# Designing a minibinder against the RidA surface

An arginine on an exposed helix of the target set the character of this site: a long, positively charged side chain that a binder could pack against, pair with an acid or clash with. The target was an enamine deaminase of the RidA family from Actinomycetes, and the binder was an 89-residue helical minibinder. RidA proteins clear reactive enamine and imine intermediates from metabolism.

No measured affinities support anything below: the structures and the outcomes were both computed.

Target sequence: MAEFKRLNAYGGTRPLSWAVVAGETVYVAGMVGAPIDFDATTPGELIFDSSVEEQMRQTYRNIGVILERAGSSLLRIAQQTVFFTGDSREVMAANRVVRREVFGDHSPASAMAGVQNLFDPQCRLEIQAIAYKLETTPVQQ

Starting design: SKLMEIHHKEQKVVKAAVELAKKLYTVEELAALTPEQIKELHKALKKFLKEGLKKITDASAEKIDRRANYLAKFVISKVKREAREELAQ

A model of the two together, with the target as the first chain:
Amino acid sequence: MAEFKRLNAYGGTRPLSWAVVAGETVYVAGMVGAPIDFDATTPGELIFDSSVEEQMRQTYRNIGVILERAGSSLLRIAQQTVFFTGDSREVMAANRVVRREVFGDHSPASAMAGVQNLFDPQCRLEIQAIAYKLETTPVQQ
Amino acid sequence: SKLMEIHHKEQKVVKAAVELAKKLYTVEELAALTPEQIKELHKALKKFLKEGLKKITDASAEKIDRRANYLAKFVISKVKREAREELAQ
Repeated sequence: MAEFKRLNAYGGTRPLSWAVVAGETVYVAGMVGAPIDFDATTPGELIFDSSVEEQMRQTYRNIGVILERAGSSLLRIAQQTVFFTGDSREVMAANRVVRREVFGDHSPASAMAGVQNLFDPQCRLEIQAIAYKLETTPVQQ
Repeated sequence: SKLMEIHHKEQKVVKAAVELAKKLYTVEELAALTPEQIKELHKALKKFLKEGLKKITDASAEKIDRRANYLAKFVISKVKREAREELAQ
């Protein structure tokens, strides 16, 4: 039987999931670069750092929290899509620094695409990720 | 990952900053902070957060100051929201 489970945003008070777990696969909602109180039952103000690099770190911190709650980790991301606004060169520069902190030697399948707008003018990027739960690798003698 | 290791240490400092705010102001005051109280609380939280962040990262003083400033705004937003929710019960 395949598991199907929502990780509810804000304790289920909103029609929003932080993630959906389907079998061994975790589908993470598009996350943005403002700190989130994952234990809150109501949304708070989203406060964005003006630095694209810091927004990217915060975005991955948010995804990381969700994945840990789902029995996964940032190192288990198989695929991601990065939506950004503004100058792609800033985003590419930030990505070079931040991806090492996040992924180490891992390289998820990735797309990066510029969009005209995200939900808030101060929001410079949004990342949607698909990950797999942590697993035990079969051991050969 | 390295990012999440630092994140978890930082969250402990943030939780302590939330408790500091709750010691400095009553629930009624947190729910209705005046601009002057916000300024005073921000200063106190930023100082506390800077001290905590220095212990968990070797980032430059400028980056630590920027992060502490940002996190102080987050803590104020959080305690204000929680106080308003508590009084509405």

That arginine was R61 of the target. The binder met it with helix 1, which also lay near the target's Y60, V65, L74, E101 and V102. Binder helix 4 ran from the target's Q58 and D49 past I47 and P35 to D37 and T42.

## Helix 1 beside R61

The first design carried L3F, at the start of binder helix 1. It ranked higher than the starting design and became the running best. L3 had packed against the target's R57, Y60, R61, E101 and V102; F3 kept all of these and added L74. The cost was the backbone hydrogen bonds of binder residues 2 and 3 to E101, H7's packing against V65 and E10's salt bridge with R61. The larger nonpolar ring probably made up for them.

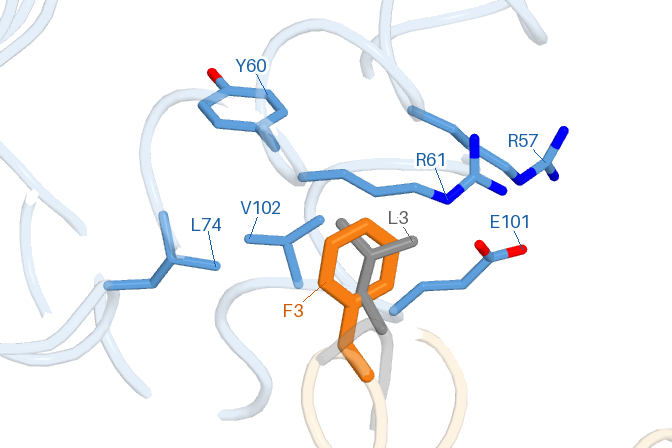
Close-up of L3F, old side chain gray and new one orange, with the target's R57, Y60, R61, L74, E101 and V102 in blue. Dashes in these pictures mark polar contacts in a single prediction; only those that persist from model to model count as bonds in the text.

The next design joined M4K + F74E, one substitution in each contacting helix. It ranked far lower, so L3F remained the running best. M4 had covered the target's G64, V65 and L74, while F74 had sat against P35, I36 and D37. The variant's placement was too uncertain to read new contacts from. Putting charge at two largely nonpolar contacts may have been the problem, but the pair could not be separated.

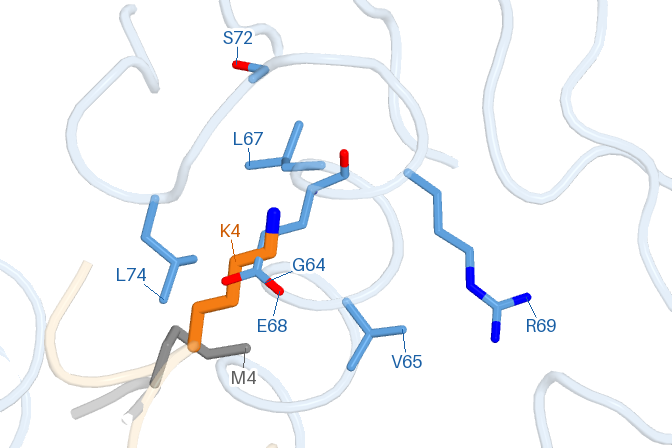
Close-up of M4K, laid onto the earlier design's pose, near the target's G64, V65, E68 and L74.

## Helix 4 from T42 to R57

E29Q + R81N changed a helix 2 residue and a helix 4 residue. The pair was predicted to be advantageous, and both substitutions were carried forward. Position 29 had no consistent target contact before or after. R81 had paired with the target's D37 and packed against G44; N81 instead hydrogen-bonded to T42, through both its side chain and its backbone. Nearby, S77 gained a hydrogen bond to the backbone of E45, and E85 one to T41. A shorter, neutral polar side chain may have suited this polar loop better, though E29Q was never tested apart.

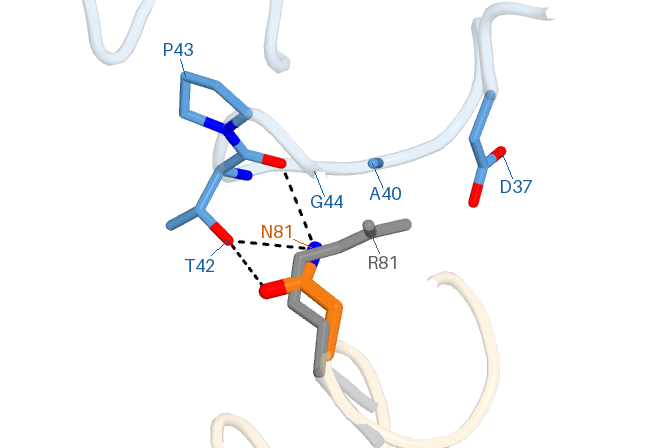
Close-up of R81N near the target's D37, T42 and G44.

F3K + R66S came next, and was predicted to be strongly damaging; the running best stood. F3 had held the packing around R57, Y60, R61, L74, E101 and V102. R66, on helix 4, had formed a salt bridge with the target's D49 and a hydrogen bond to S50. No reliable placement emerged for the variant. A lysine beside R57 and R61 would bring like charges together, a plausible contributor, but R66S may have mattered too.

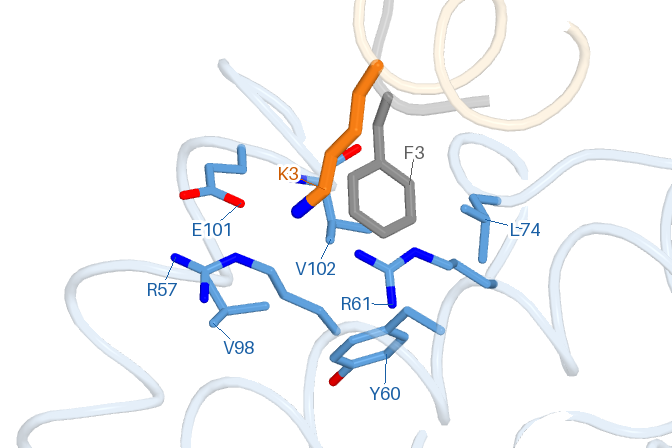
Close-up of F3K, laid onto the earlier design's pose, near the target's R57, R61, L74 and E101.

K63E, alone on helix 4, ranked lower and was not kept. K63 had sat close to the target's R57, a like-charge pairing; E63 made no consistent contact, while Y70 gained packing against P35. On charge alone this should have helped, so the contacts did not explain the result.

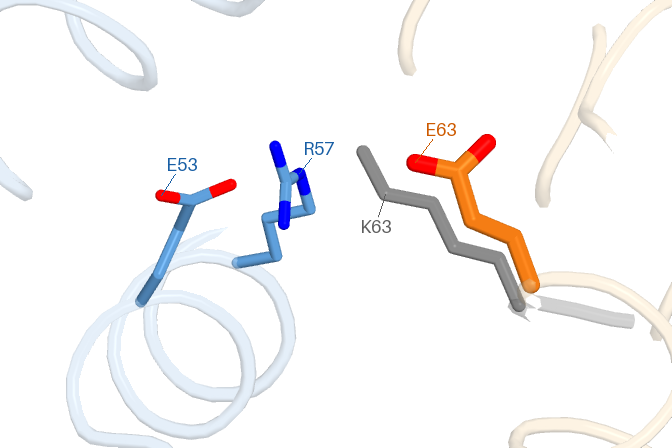
Close-up of K63E near the target's E53 and R57.

## Position 3 and the middle of helix 4

F3L + N81R restored the starting residues at both positions, and ranked lower than the running best. L3 lost L74 but regained its backbone hydrogen bond with E101. R81 again paired with D37 and packed against G44, while S77's bond to E45 and E85's bond to T41 disappeared. Even new contacts from S1, K2 and M4 did not compensate. Leucine's smaller size may have contributed, but either reversal could have been responsible.

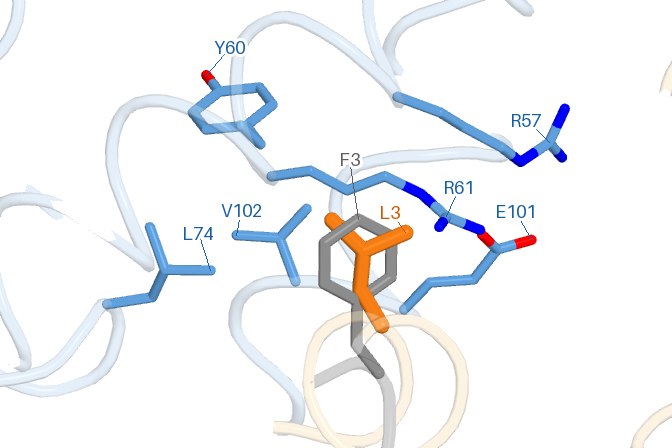
Close-up of F3L near the target's R57, Y60, R61, L74, E101 and V102.

F3Y + K73M was the following design. It ranked far lower, leaving the running best unchanged. The binder settled in a different pose, in which Y3 had no consistent target contact and M73 packed against P35 and R61, where K73 had lain against I47. Tyrosine's added hydroxyl may have suited the nonpolar packing at position 3 poorly, but the shifted pose and the second substitution left the cause open.

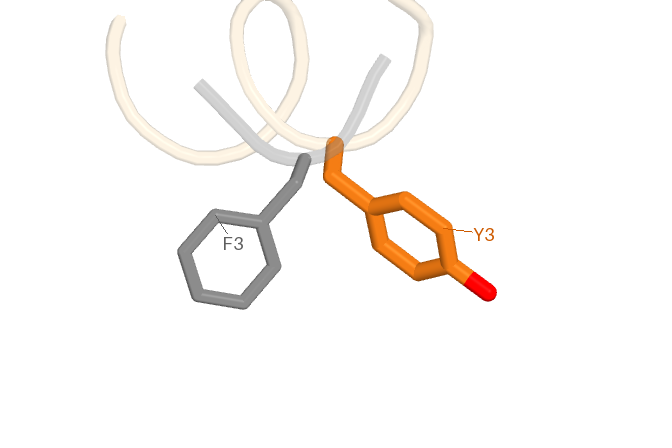
Close-up of F3Y, with the old binder laid onto the new pose and no target residue close enough to be drawn.

S77N was tested alone in helix 4 and was predicted to be damaging, so serine stayed. S77's side chain had hydrogen-bonded to the backbone of the target's E45. N77 lost that bond and made only slight contact with E45 and I47, although Y70 gained packing against P35 and a hydrogen bond to the backbone of I47. The bulkier asparagine probably fitted less well here.

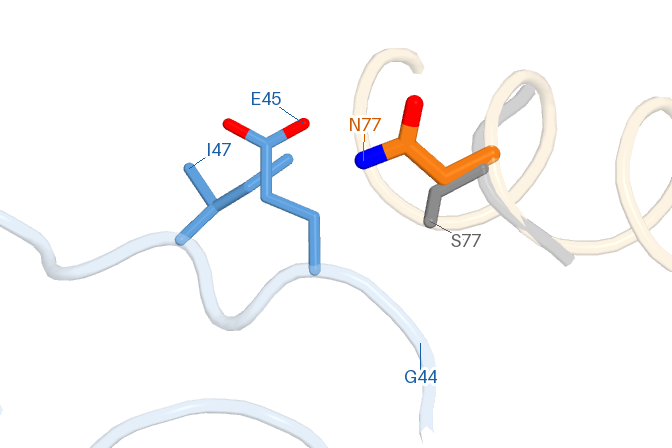
Close-up of S77N near the target's G44, E45 and I47.

## R61, T42 and the contacts between

H7N + E85T altered both helices at once. This design ranked far lower and was set aside. H7 had packed against the target's R61, and E85 had hydrogen-bonded to T41 and T42. With no dependable placement for the variant, the modest old contacts did not explain so large a drop.

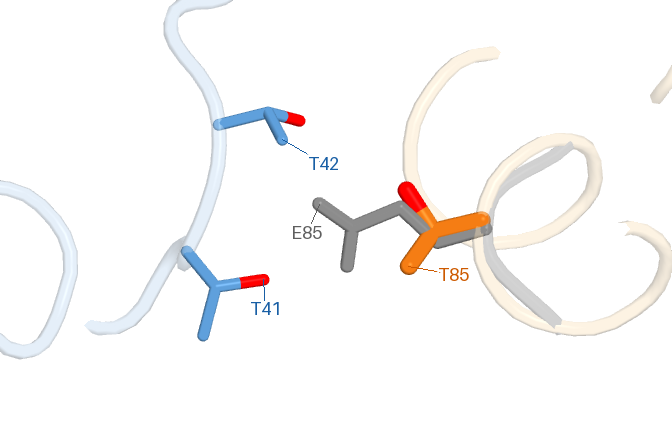
Close-up of E85T, laid onto the earlier design's pose, near the target's T41 and T42.

R66A + E85P, both on helix 4, ranked lower, and neither was kept. A66 lost the salt bridge with D49 and the hydrogen bond to S50; P85 kept only a glancing contact with T42. Y70 gained contacts with P35 and I47, without rescuing the design. Alanine's lack of charge beside D49 was one likely reason, but proline's share was unknown.

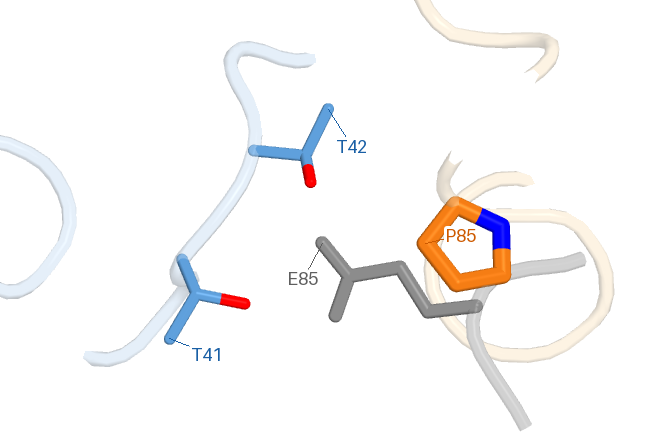
Close-up of E85P near the target's T41 and T42.

H7D + K73L was predicted to be strongly damaging, and the running best held. H7 had packed against R61 and K73 against I47. An acid near R61 and a leucine near I47 both sounded compatible with their neighbors, yet the variant could not be placed with confidence. The old contacts offered no explanation.

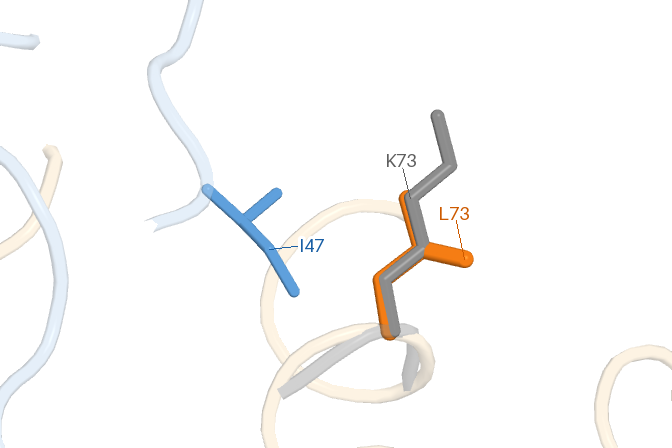
Close-up of K73L, laid onto the earlier design's pose, near the target's I47.

Y70K, a single substitution on helix 4, was predicted to be tolerated: it ranked level with the running best, and was not adopted. Y70 had packed against I47, F48 and D49; K70 kept I47 and D49. Lysine's long carbon chain and positive charge could plausibly serve beside those two residues.

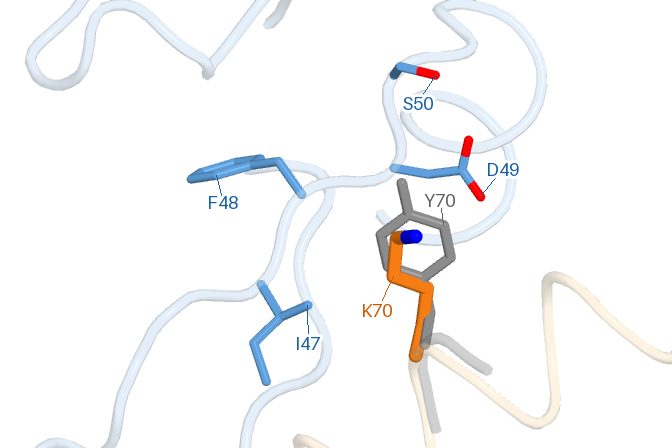
Close-up of Y70K near the target's I47, F48, D49 and S50.

E85A, also alone, made essentially no difference, and E85 was retained. Its hydrogen bonds to T41 and T42 vanished, and A85 had no consistent contact. Those bonds probably added little to the predicted binding.

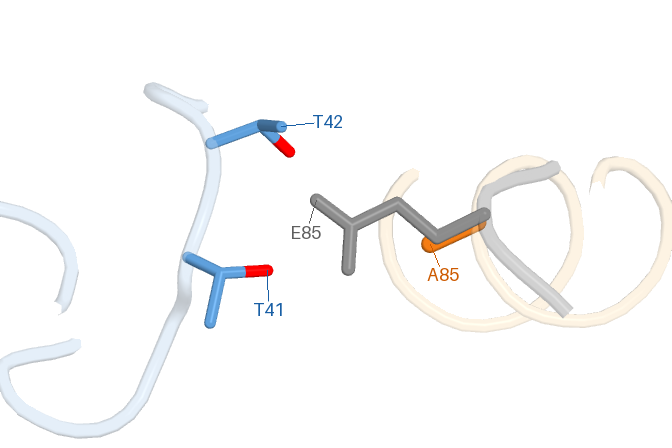
Close-up of E85A near the target's T41 and T42.

## The R61 helix and the P35–D49 loops

F3L + H7Y changed two helix 1 residues and ranked lower, so neither was carried forward. L3 gave up L74 and regained the backbone hydrogen bond with E101. Y7 kept R61 and added V65, and S1 and K2 gained hydrogen bonds to V102 and E101. The smaller side chain at position 3 may have outweighed these gains.

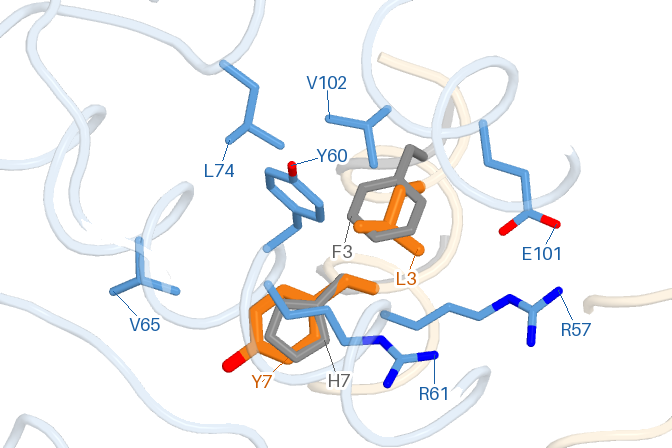
Close-up of F3L + H7Y near the target's R57, Y60, R61, V65, L74, E101 and V102.

F3M + R66Q also ranked lower and was dropped. M3 retained most of phenylalanine's contacts but lost L74, while Q66 lost its contacts with D49 and S50. H7 regained V65, E10 its salt bridge with R61, and Y70 a hydrogen bond to the backbone of G33. Neutral glutamine could not replace arginine's charge beside D49, a possible part of the decline.

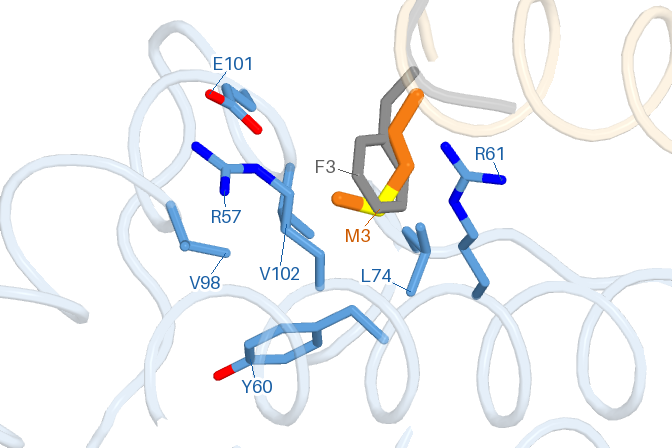
Close-up of F3M near the target's R57, Y60, R61, L74, E101 and V102.

H7Y + Y70L placed a tyrosine on helix 1 and removed one from helix 4. It was predicted to be advantageous and became the running best. Y7 packed against R61 and V65 and hydrogen-bonded to Q58, whereas H7 had reached only R61. L70 gave up F48 but gained P35, keeping I47 and D49. Tyrosine's larger ring probably suited the R61 surface, though the share owed to Y70L was not isolated.

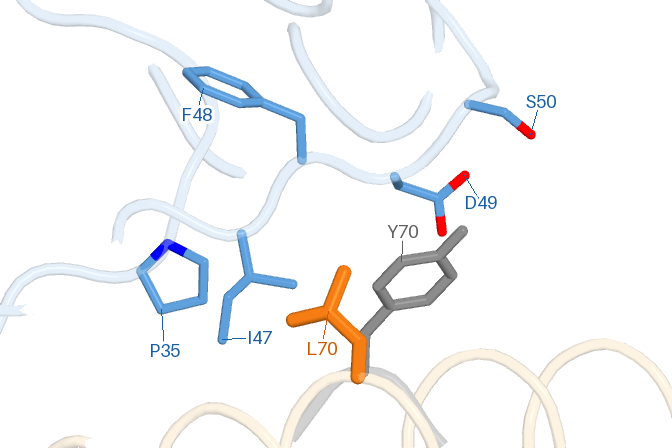
Close-up of Y70L near the target's P35, I47, F48, D49 and S50.

L70S + F74V trimmed two neighboring helix 4 contacts. The design ranked far lower and was rejected. S70 only grazed D49, and V74 kept P35 but lost I36 and D37. Hydrogen bonds from Y7 and R67 to Q58, and R66's salt bridge with D49, were lost as well. The smaller side chains probably left too much nonpolar surface uncovered.

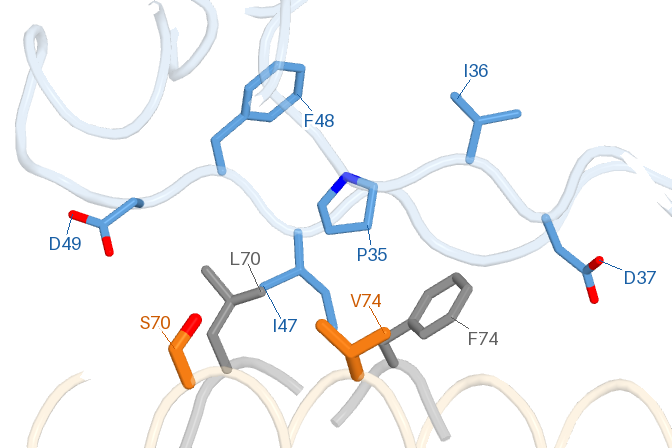
Close-up of F74V + L70S near the target's P35, I36, D37, I47, F48 and D49.

Y7D + F74H replaced an aromatic residue on each helix, one with an acid and one with histidine. It ranked lower, and the running best was unchanged. D7 formed a salt bridge with R61 but lost V65 and Q58; H74 kept P35 and I36 but lost D37. The new charge pair apparently did not repay the lost packing, though the two substitutions could not be told apart.

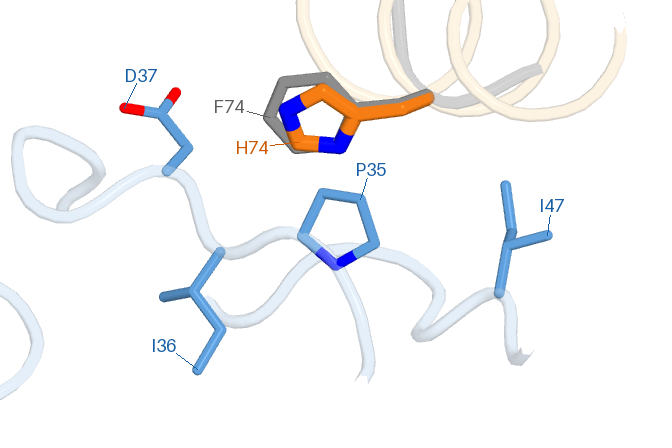
Close-up of F74H near the target's P35, I36, D37 and I47.

## The assembled interface

The best design overall was therefore the one carrying L3F, E29Q, R81N, H7Y and Y70L. It ranked far higher than the starting design, with a confidently predicted interface.

Final design: SKFMEIYHKEQKVVKAAVELAKKLYTVEQLAALTPEQIKELHKALKKFLKEGLKKITDASAEKIDRRANLLAKFVISKVKNEAREELAQ

F3, M4 and Y7 covered the R61 side, while L70, K73, F74 and K78 lined the loops from P35 to D49. R66 paired with D49, and R67 with E54. N81 no longer showed a consistent contact with T42, so its direct contribution remained uncertain.

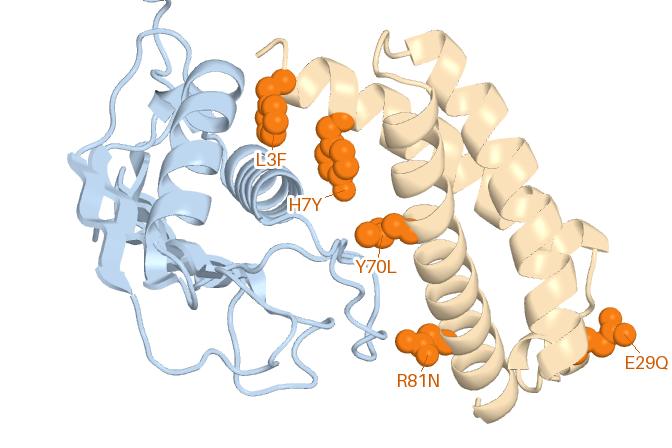
The whole final complex, target pale blue and binder pale orange, with the side chains that differ from the start as orange spheres.

## What this target wants from a binder

The predictions favored a large, nonpolar aromatic at position 3, against R57, Y60, R61 and L74. Phenylalanine won there alone; leucine, methionine, tyrosine and lysine all ranked lower, but only in pairs. Position 7 favored tyrosine over histidine in the winning pair, while aspartate and asparagine appeared only in losing ones.

On helix 4, position 74 favored phenylalanine against P35 and I36, and position 70 a side chain long enough to cover I47: leucine, tyrosine and lysine all served. A positive charge at 66, facing D49, looked worth keeping, since every neutral replacement sat in a losing pair. Serine at 77 and lysine at 63 were supported by single substitutions, the latter without a clear reason. Position 85 tolerated alanine.

The designs to avoid, on this evidence, were those that put charge at positions 3, 4 or 74, or shrank 70 and 74 together. Position 73 stayed unresolved.